# A nanobody against an archaeal nucleotide pyrophosphohydrolase

The starting design is a nanobody that sits against a largely helical face of an archaeal nucleotide pyrophosphohydrolase. All structures and binding effects described here are computed, not measured.

Target sequence, possibly one domain of the enzyme: MEIRDAQRKIEAFCKERTWDEFRPSLVYVHLMEEISEIGEEILFEEGYKKEGAGHERSNPDVSREFAQTFSLLLQLASHFDVDLDDALARELDVMRERFPPERWQ

Starting nanobody: QVQLQESGGGLVQAGGSLRLSCKASGIILSDYVTTWYRQAPGKERELVALILKAGVTHTVDSVKGRFTISRDNVQNTVYLEMNNLKPEDTAVYYCNAPRGLLSEGYWGQGTQVTVSS

Residues are numbered sequentially along each chain, without an antibody numbering scheme. The binder's CDR2 residues L50, L52, V56 and H58, with framework L47, cover a patch formed by target F22, L26, V29 and H30. In CDR3, L101 and L102 reach an aromatic pocket around target F13 and W19. Binder K53 and R99 form salt bridges with target E37, and binder E104 forms one with target R64.

Every mutation is made in the binder, starting from the parent sequence, meaning the best design so far.

## CDR3 and the aromatic pocket

The model suggests that L101->W leaves affinity for the target far lower than before. The leucine lies against target W19, F22 and H30, and its backbone hydrogen-bonds to H30. The mutant cannot be placed reliably, so there are no new contacts to explain why tryptophan fares badly in this background. The parent sequence stays.

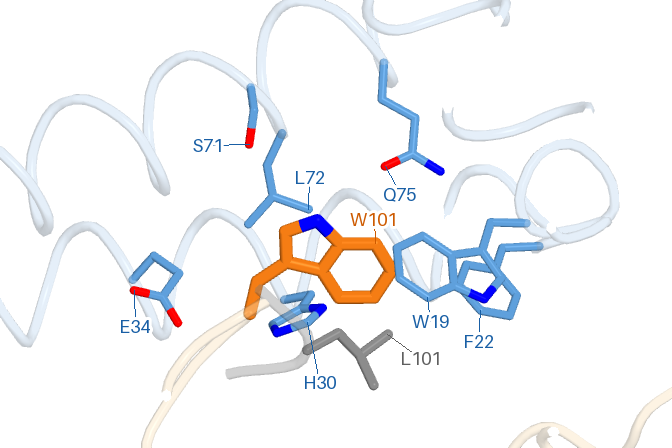
L101->W near target W19, F22 and H30, with the old side chain gray, the new one orange and target residues blue. Dashes in these pictures mark polar contacts in a single prediction; the text follows the consensus of the predictions, so the two can differ.

Should L102->Y be adopted, the target is predicted to be held more tightly. Tyrosine keeps the leucine's contacts with target F13, W19 and Q68, extends to S71 and L72, and hydrogen-bonds to Q75. Its ring probably fills the pocket more completely. This mutant becomes the parent sequence.

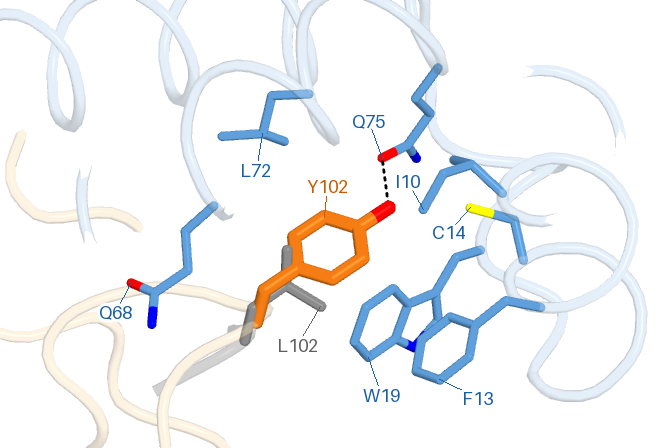
L102->Y among target F13, W19, Q68, L72 and Q75.

With I28->T, D31->R and L101->I together, predicted binding improves. In CDR1, position 28 has no lasting contact before or after, while R31 gains a salt bridge to target E40 that aspartate could not make. I101 keeps the leucine's contacts and adds target L72. Credit cannot be assigned to any one mutation, and all three are carried forward.

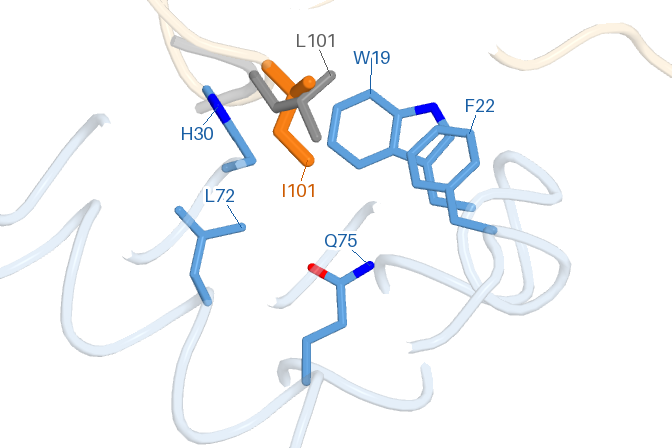
L101->I beside target W19, F22, H30 and L72.

## Around the acidic rim

Assuming the binder acquires Y32->K, L52->Y and R99->T, the modelled complex is far less stable. In the parent sequence, Y32 only grazes target E56, L52 rests on target L26, V29, H30 and E33, and R99 pairs with target E37 and E56. The mutant finds no dependable binding position. Altered packing and lost salt bridges are both plausible causes, and none of the three is kept.

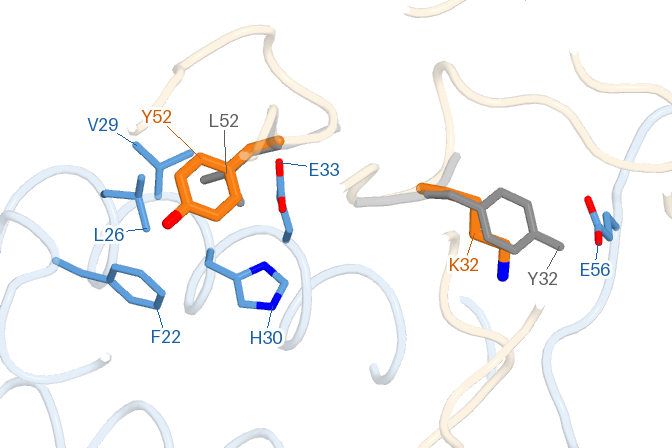
L52->Y and Y32->K, overlaid on the parent pose, near target L26, V29, H30, E33 and E56.

The model suggests that R99->V alone leaves affinity far lower. Valine is short and uncharged, so it cannot replace the salt bridges to target E37 and E56, and no trustworthy pose emerges. This acidic rim seems to suit a long, polar side chain, at least in this background. R99 remains.

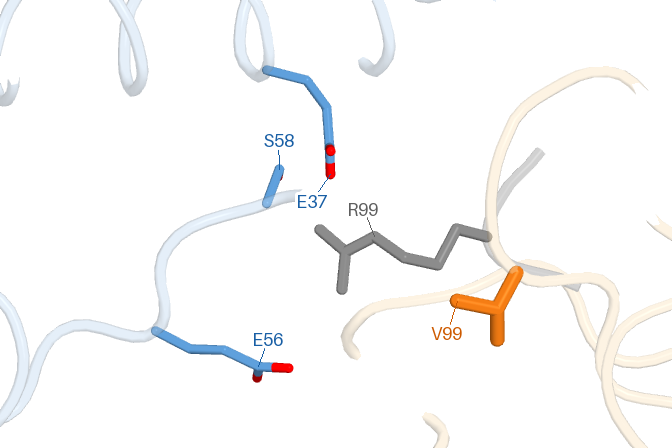
R99->V, overlaid on the parent pose, near target E37, E56 and S58.

## The tip of CDR3

Should I101->M be adopted, the target is expected to be held about as tightly. Methionine retains target W19, F22 and H30 and the backbone hydrogen bond, but gives up L72. The site apparently accepts more than one hydrophobic shape. With no gain, the parent sequence keeps I101.

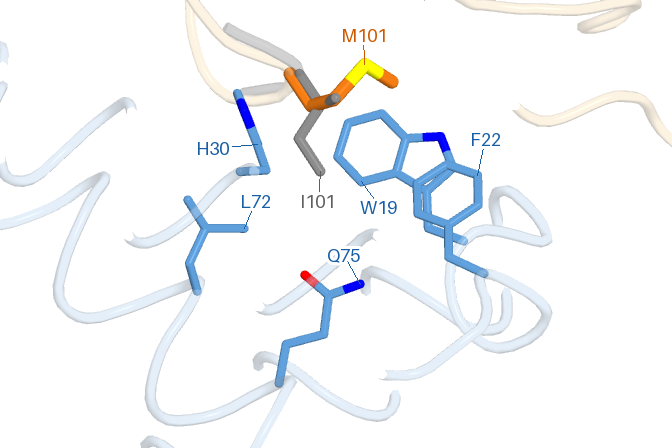
I101->M beside target W19, F22, H30 and L72.

For R99->G, I101->T and Y102->H combined, predicted binding deteriorates sharply, and the mutant is set aside. The model cannot settle on a pose. Glycine removes the salt bridges to target E37 and E56, while threonine and histidine offer smaller, more polar surfaces to the pocket around target W19. Their separate costs are unknown.

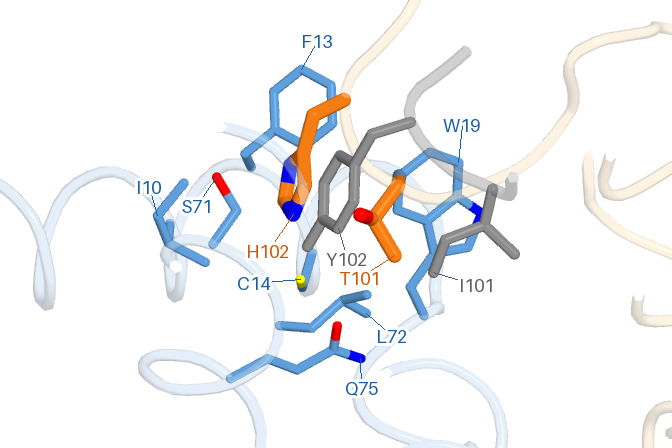
Y102->H and I101->T near target F13, W19, L72 and Q75.

Assuming the binder acquires Y102->K, the computed complex is much less stable. Lysine touches target W19 and hydrogen-bonds to S71 and Q75, but loses the packing against F13, Q68 and L72. Elsewhere, binder I101 leaves target L72 and binder K53 loses a salt bridge to target E34, although binder Y32 gains a hydrogen bond to target E56. Polar bonds seem a poor substitute for a ring in this pocket, and Y102 stays.

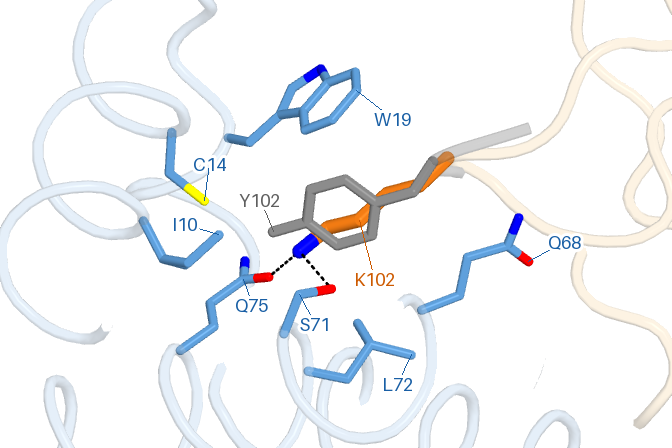
Y102->K among target W19, Q68, S71, L72 and Q75.

## The CDR2 face

The model suggests that L52->K leaves affinity far below that of the parent sequence, which is retained. The leucine covers target L26, V29, H30 and E33, whereas the lysine mutant has no reliable pose. Although E33 offers an opposite charge, the patch probably needs a compact nonpolar partner.

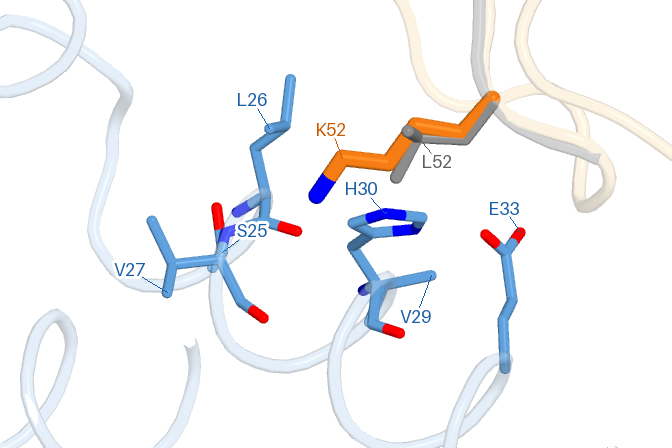
L52->K, overlaid on the parent pose, near target L26, V29, H30 and E33.

Should L50->K be adopted, the target is predicted to be held far more weakly. L50 meets only target F22, yet replacing it leaves the binder's placement uncertain. A likely reason is the cost of shielding a charge from water beside the hydrophobic patch. L50 is kept.

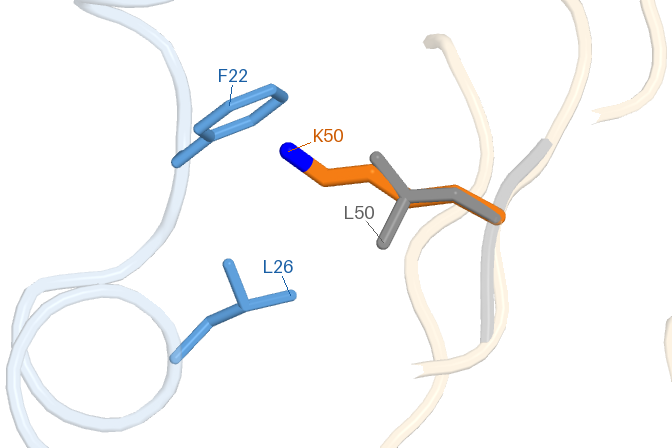
L50->K, overlaid on the parent pose, near target F22 and L26.

With V56->F, predicted binding persists essentially unchanged. The ring keeps target V29 and exchanges L26 for S25, while binder S103 loses its hydrogen bond to target Q68. There seems to be room here for a larger residue but no net benefit, so V56 remains.

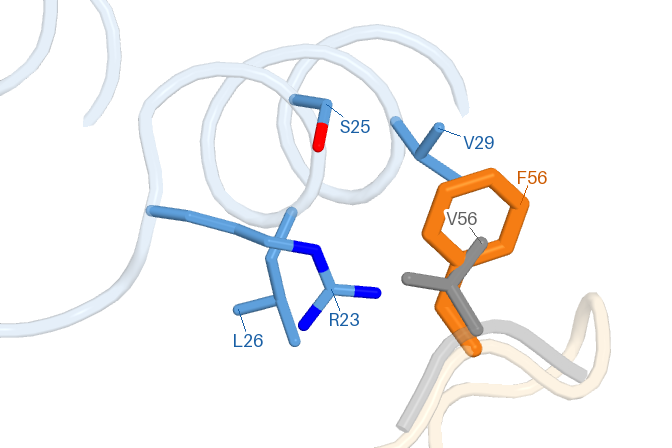
V56->F beside target R23, S25, L26 and V29.

## The pocket and its surroundings

Assuming the binder acquires Y102->F, the modelled complex is about as stable as before. Phenylalanine keeps target F13, W19, S71 and L72 and adds C14, while losing Q68 and the hydrogen bond to Q75. This suggests that the ring supplies most of tyrosine's advantage and that the hydroxyl is optional. The parent sequence is unchanged.

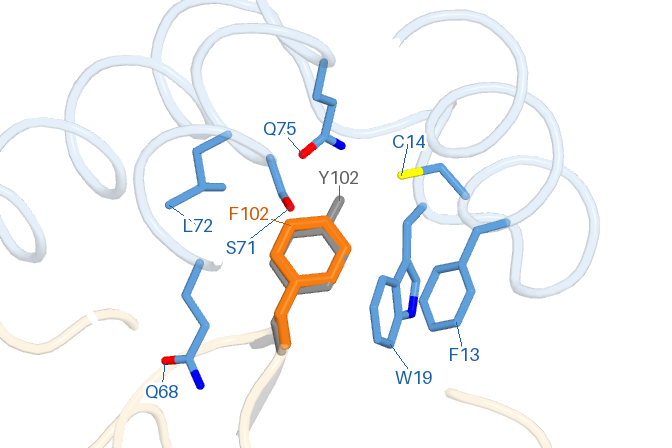
Y102->F among target F13, C14, W19, S71, L72 and Q75.

The model suggests that L52->R, R99->K and Y102->N together leave affinity far lower, so none is carried forward. No convincing pose is found. Lysine preserves the charge at 99, but arginine brings a charge to target L26 and V29, and asparagine removes the ring beside target F13 and W19. Any of the three may contribute.

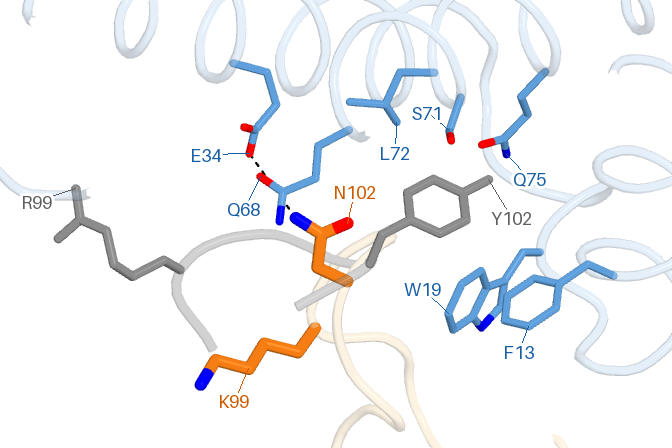
Y102->N and R99->K near target F13, W19, E34 and Q75.

Should R31->K be adopted, the target is expected to be held equally tightly, or nearly so. The salt bridge to target E40 disappears, and lysine finds no steady partner. That bridge therefore seems to contribute little, as is common for ion pairs at the edge of an interface. R31 stays by default.

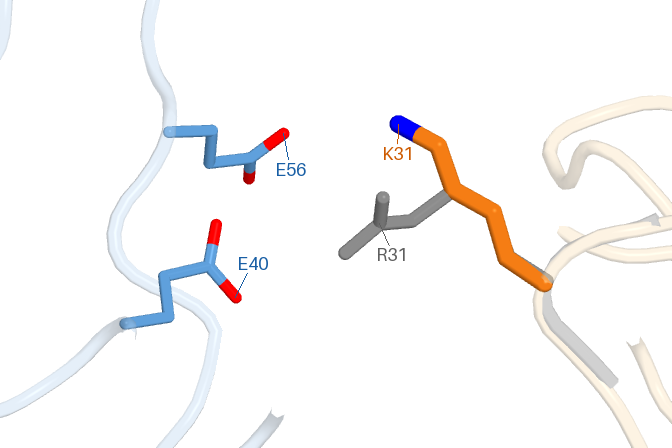
R31->K near target E40 and E56.

When R31->K is combined with I101->L and Y102->M, predicted binding deteriorates, and the parent sequence stands. K31 merely brushes target E56, L101 loses target L72, and M102 retains only target W19 and S71. Binder K53 also loses its bridge to target E34. Since R31->K alone is neutral, the thinner CDR3 packing is the likelier cause, though its two mutations are not separated.

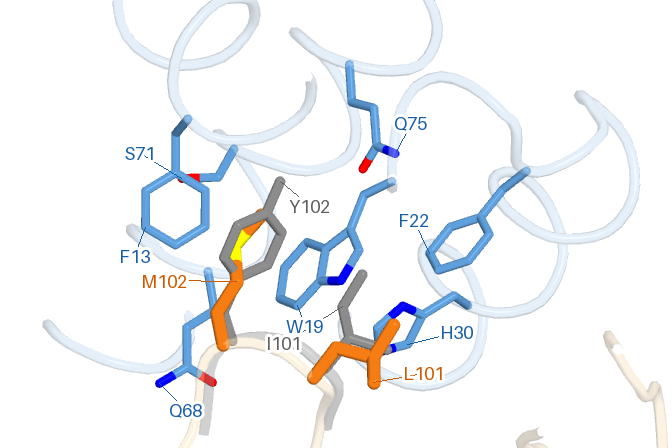
Y102->M and I101->L among target F13, W19, F22, H30 and S71.

Assuming the binder acquires Y102->S, the computed complex is far less stable. Serine reaches only target W19, presumably leaving much of the pocket empty. As with lysine at 102, binder I101 loses target L72 and binder K53 loses target E34, and a new hydrogen bond from binder Y32 to target E56 does not compensate. Y102 is retained.

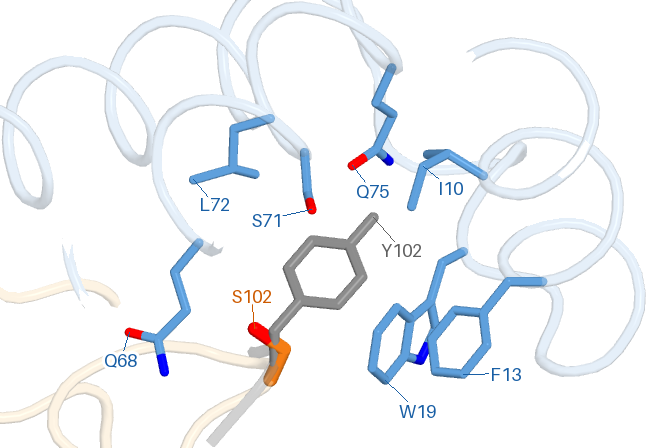
Y102->S among target F13, W19, Q68, L72 and Q75.

## Where CDR3 meets CDR2

The model suggests that I101->W leaves affinity higher than before. Tryptophan keeps all the isoleucine's contacts, adds target L26 and V27, and hydrogen-bonds to target Q75. Target L26 now touches binder L50 and no longer binder V56. Binder R99 gives up its bridge to target E37 and lies against target S58, so that bridge is evidently dispensable here. The broad indole probably accounts for the gain, and this mutant becomes the parent sequence.

The same residue fares very badly in the starting design, which lacks T28, R31 and Y102. The neighboring tyrosine may help to seat it, but no mutant isolates that effect.

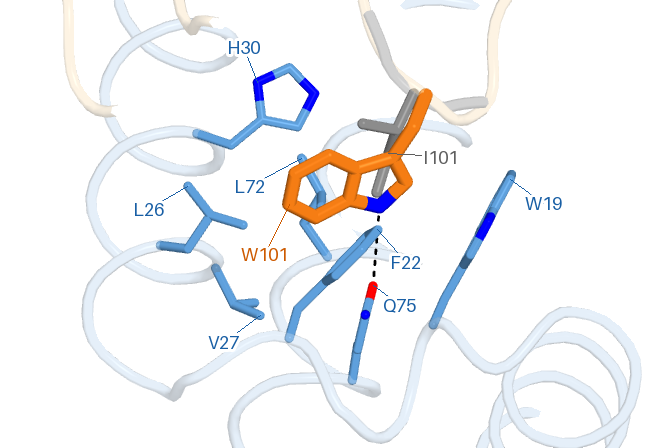
I101->W among target W19, F22, L26, V27, H30, L72 and Q75.

Should G26->R, R99->Q and Y102->W be adopted, the target is predicted to be held more weakly. Position 26 stays clear of the target, and Q99 only skims target H30, E34, E37 and S58. W102 adds target I10 and C14 to the tyrosine's contacts, and binder R31 gains a hydrogen bond to the target E56 backbone. However, binder W101 and S103 lose their hydrogen bonds to target H30 and Q68, respectively. Adjacent tryptophans may strain the loop, or the other mutations may be responsible. None is kept.

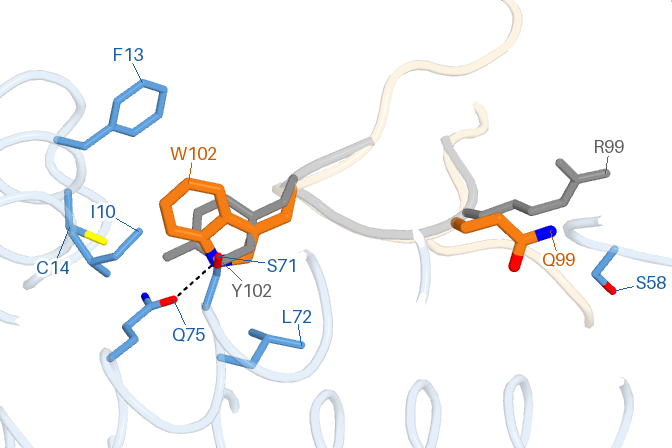
Y102->W and R99->Q near target I10, F13, C14, S58 and Q75.

With L52->N, predicted binding deteriorates severely, and the parent sequence is retained. Asparagine is close to leucine in size, yet the mutant has no credible pose. The patch of target L26, V29, H30 and E33 thus appears to need nonpolar character as well as a suitable size.

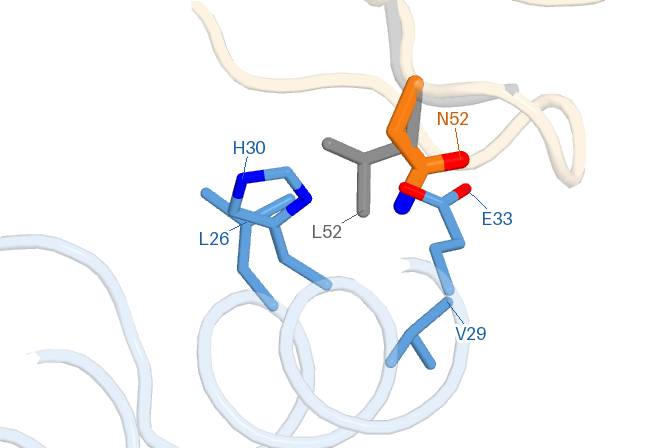
L52->N, overlaid on the parent pose, near target L26, V29, H30 and E33.

## The whole interface

The best design carries I28->T, D31->R, L101->W and L102->Y. It is predicted to bind far better than the starting design, and its interface is modelled with confidence.

Final nanobody: QVQLQESGGGLVQAGGSLRLSCKASGITLSRYVTTWYRQAPGKERELVALILKAGVTHTVDSVKGRFTISRDNVQNTVYLEMNNLKPEDTAVYYCNAPRGWYSEGYWGQGTQVTVSS

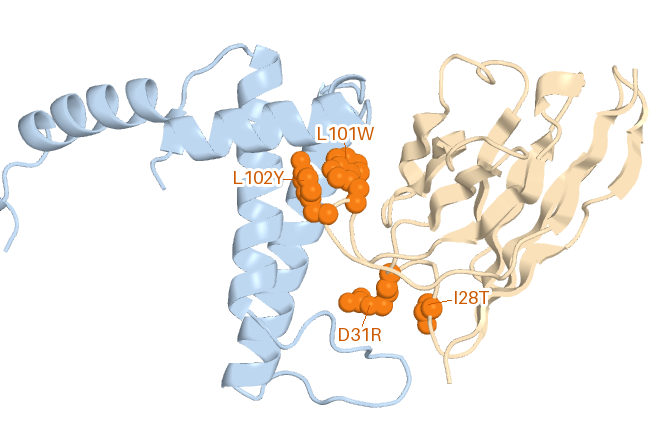
The final complex, with the target pale blue, the binder pale orange and side chains that differ from the start as orange spheres.

The predictions favor two adjoining areas of hydrophobic packing. In CDR3, position 102 does best with tyrosine or phenylalanine against target F13, W19 and L72, and poorly with lysine or serine. Position 101 accepts isoleucine or methionine and does better with tryptophan, spanning target W19, F22, L26 and H30, although that gain appears only with T28, R31 and Y102 present. In CDR2, the model favors leucine at 50 and 52 over target F22, L26 and V29, with valine or phenylalanine at 56.

Around this core, binder K53 pairs with target E34 and E37, and binder E104 with target R64, though neither position is varied. Position 31 takes arginine or lysine, and arginine is the best-supported choice at 99. The predictions weigh against valine at 99, lysine at 50, charged or polar residues at 52, and trading the ring at 102 for hydrogen bonds alone.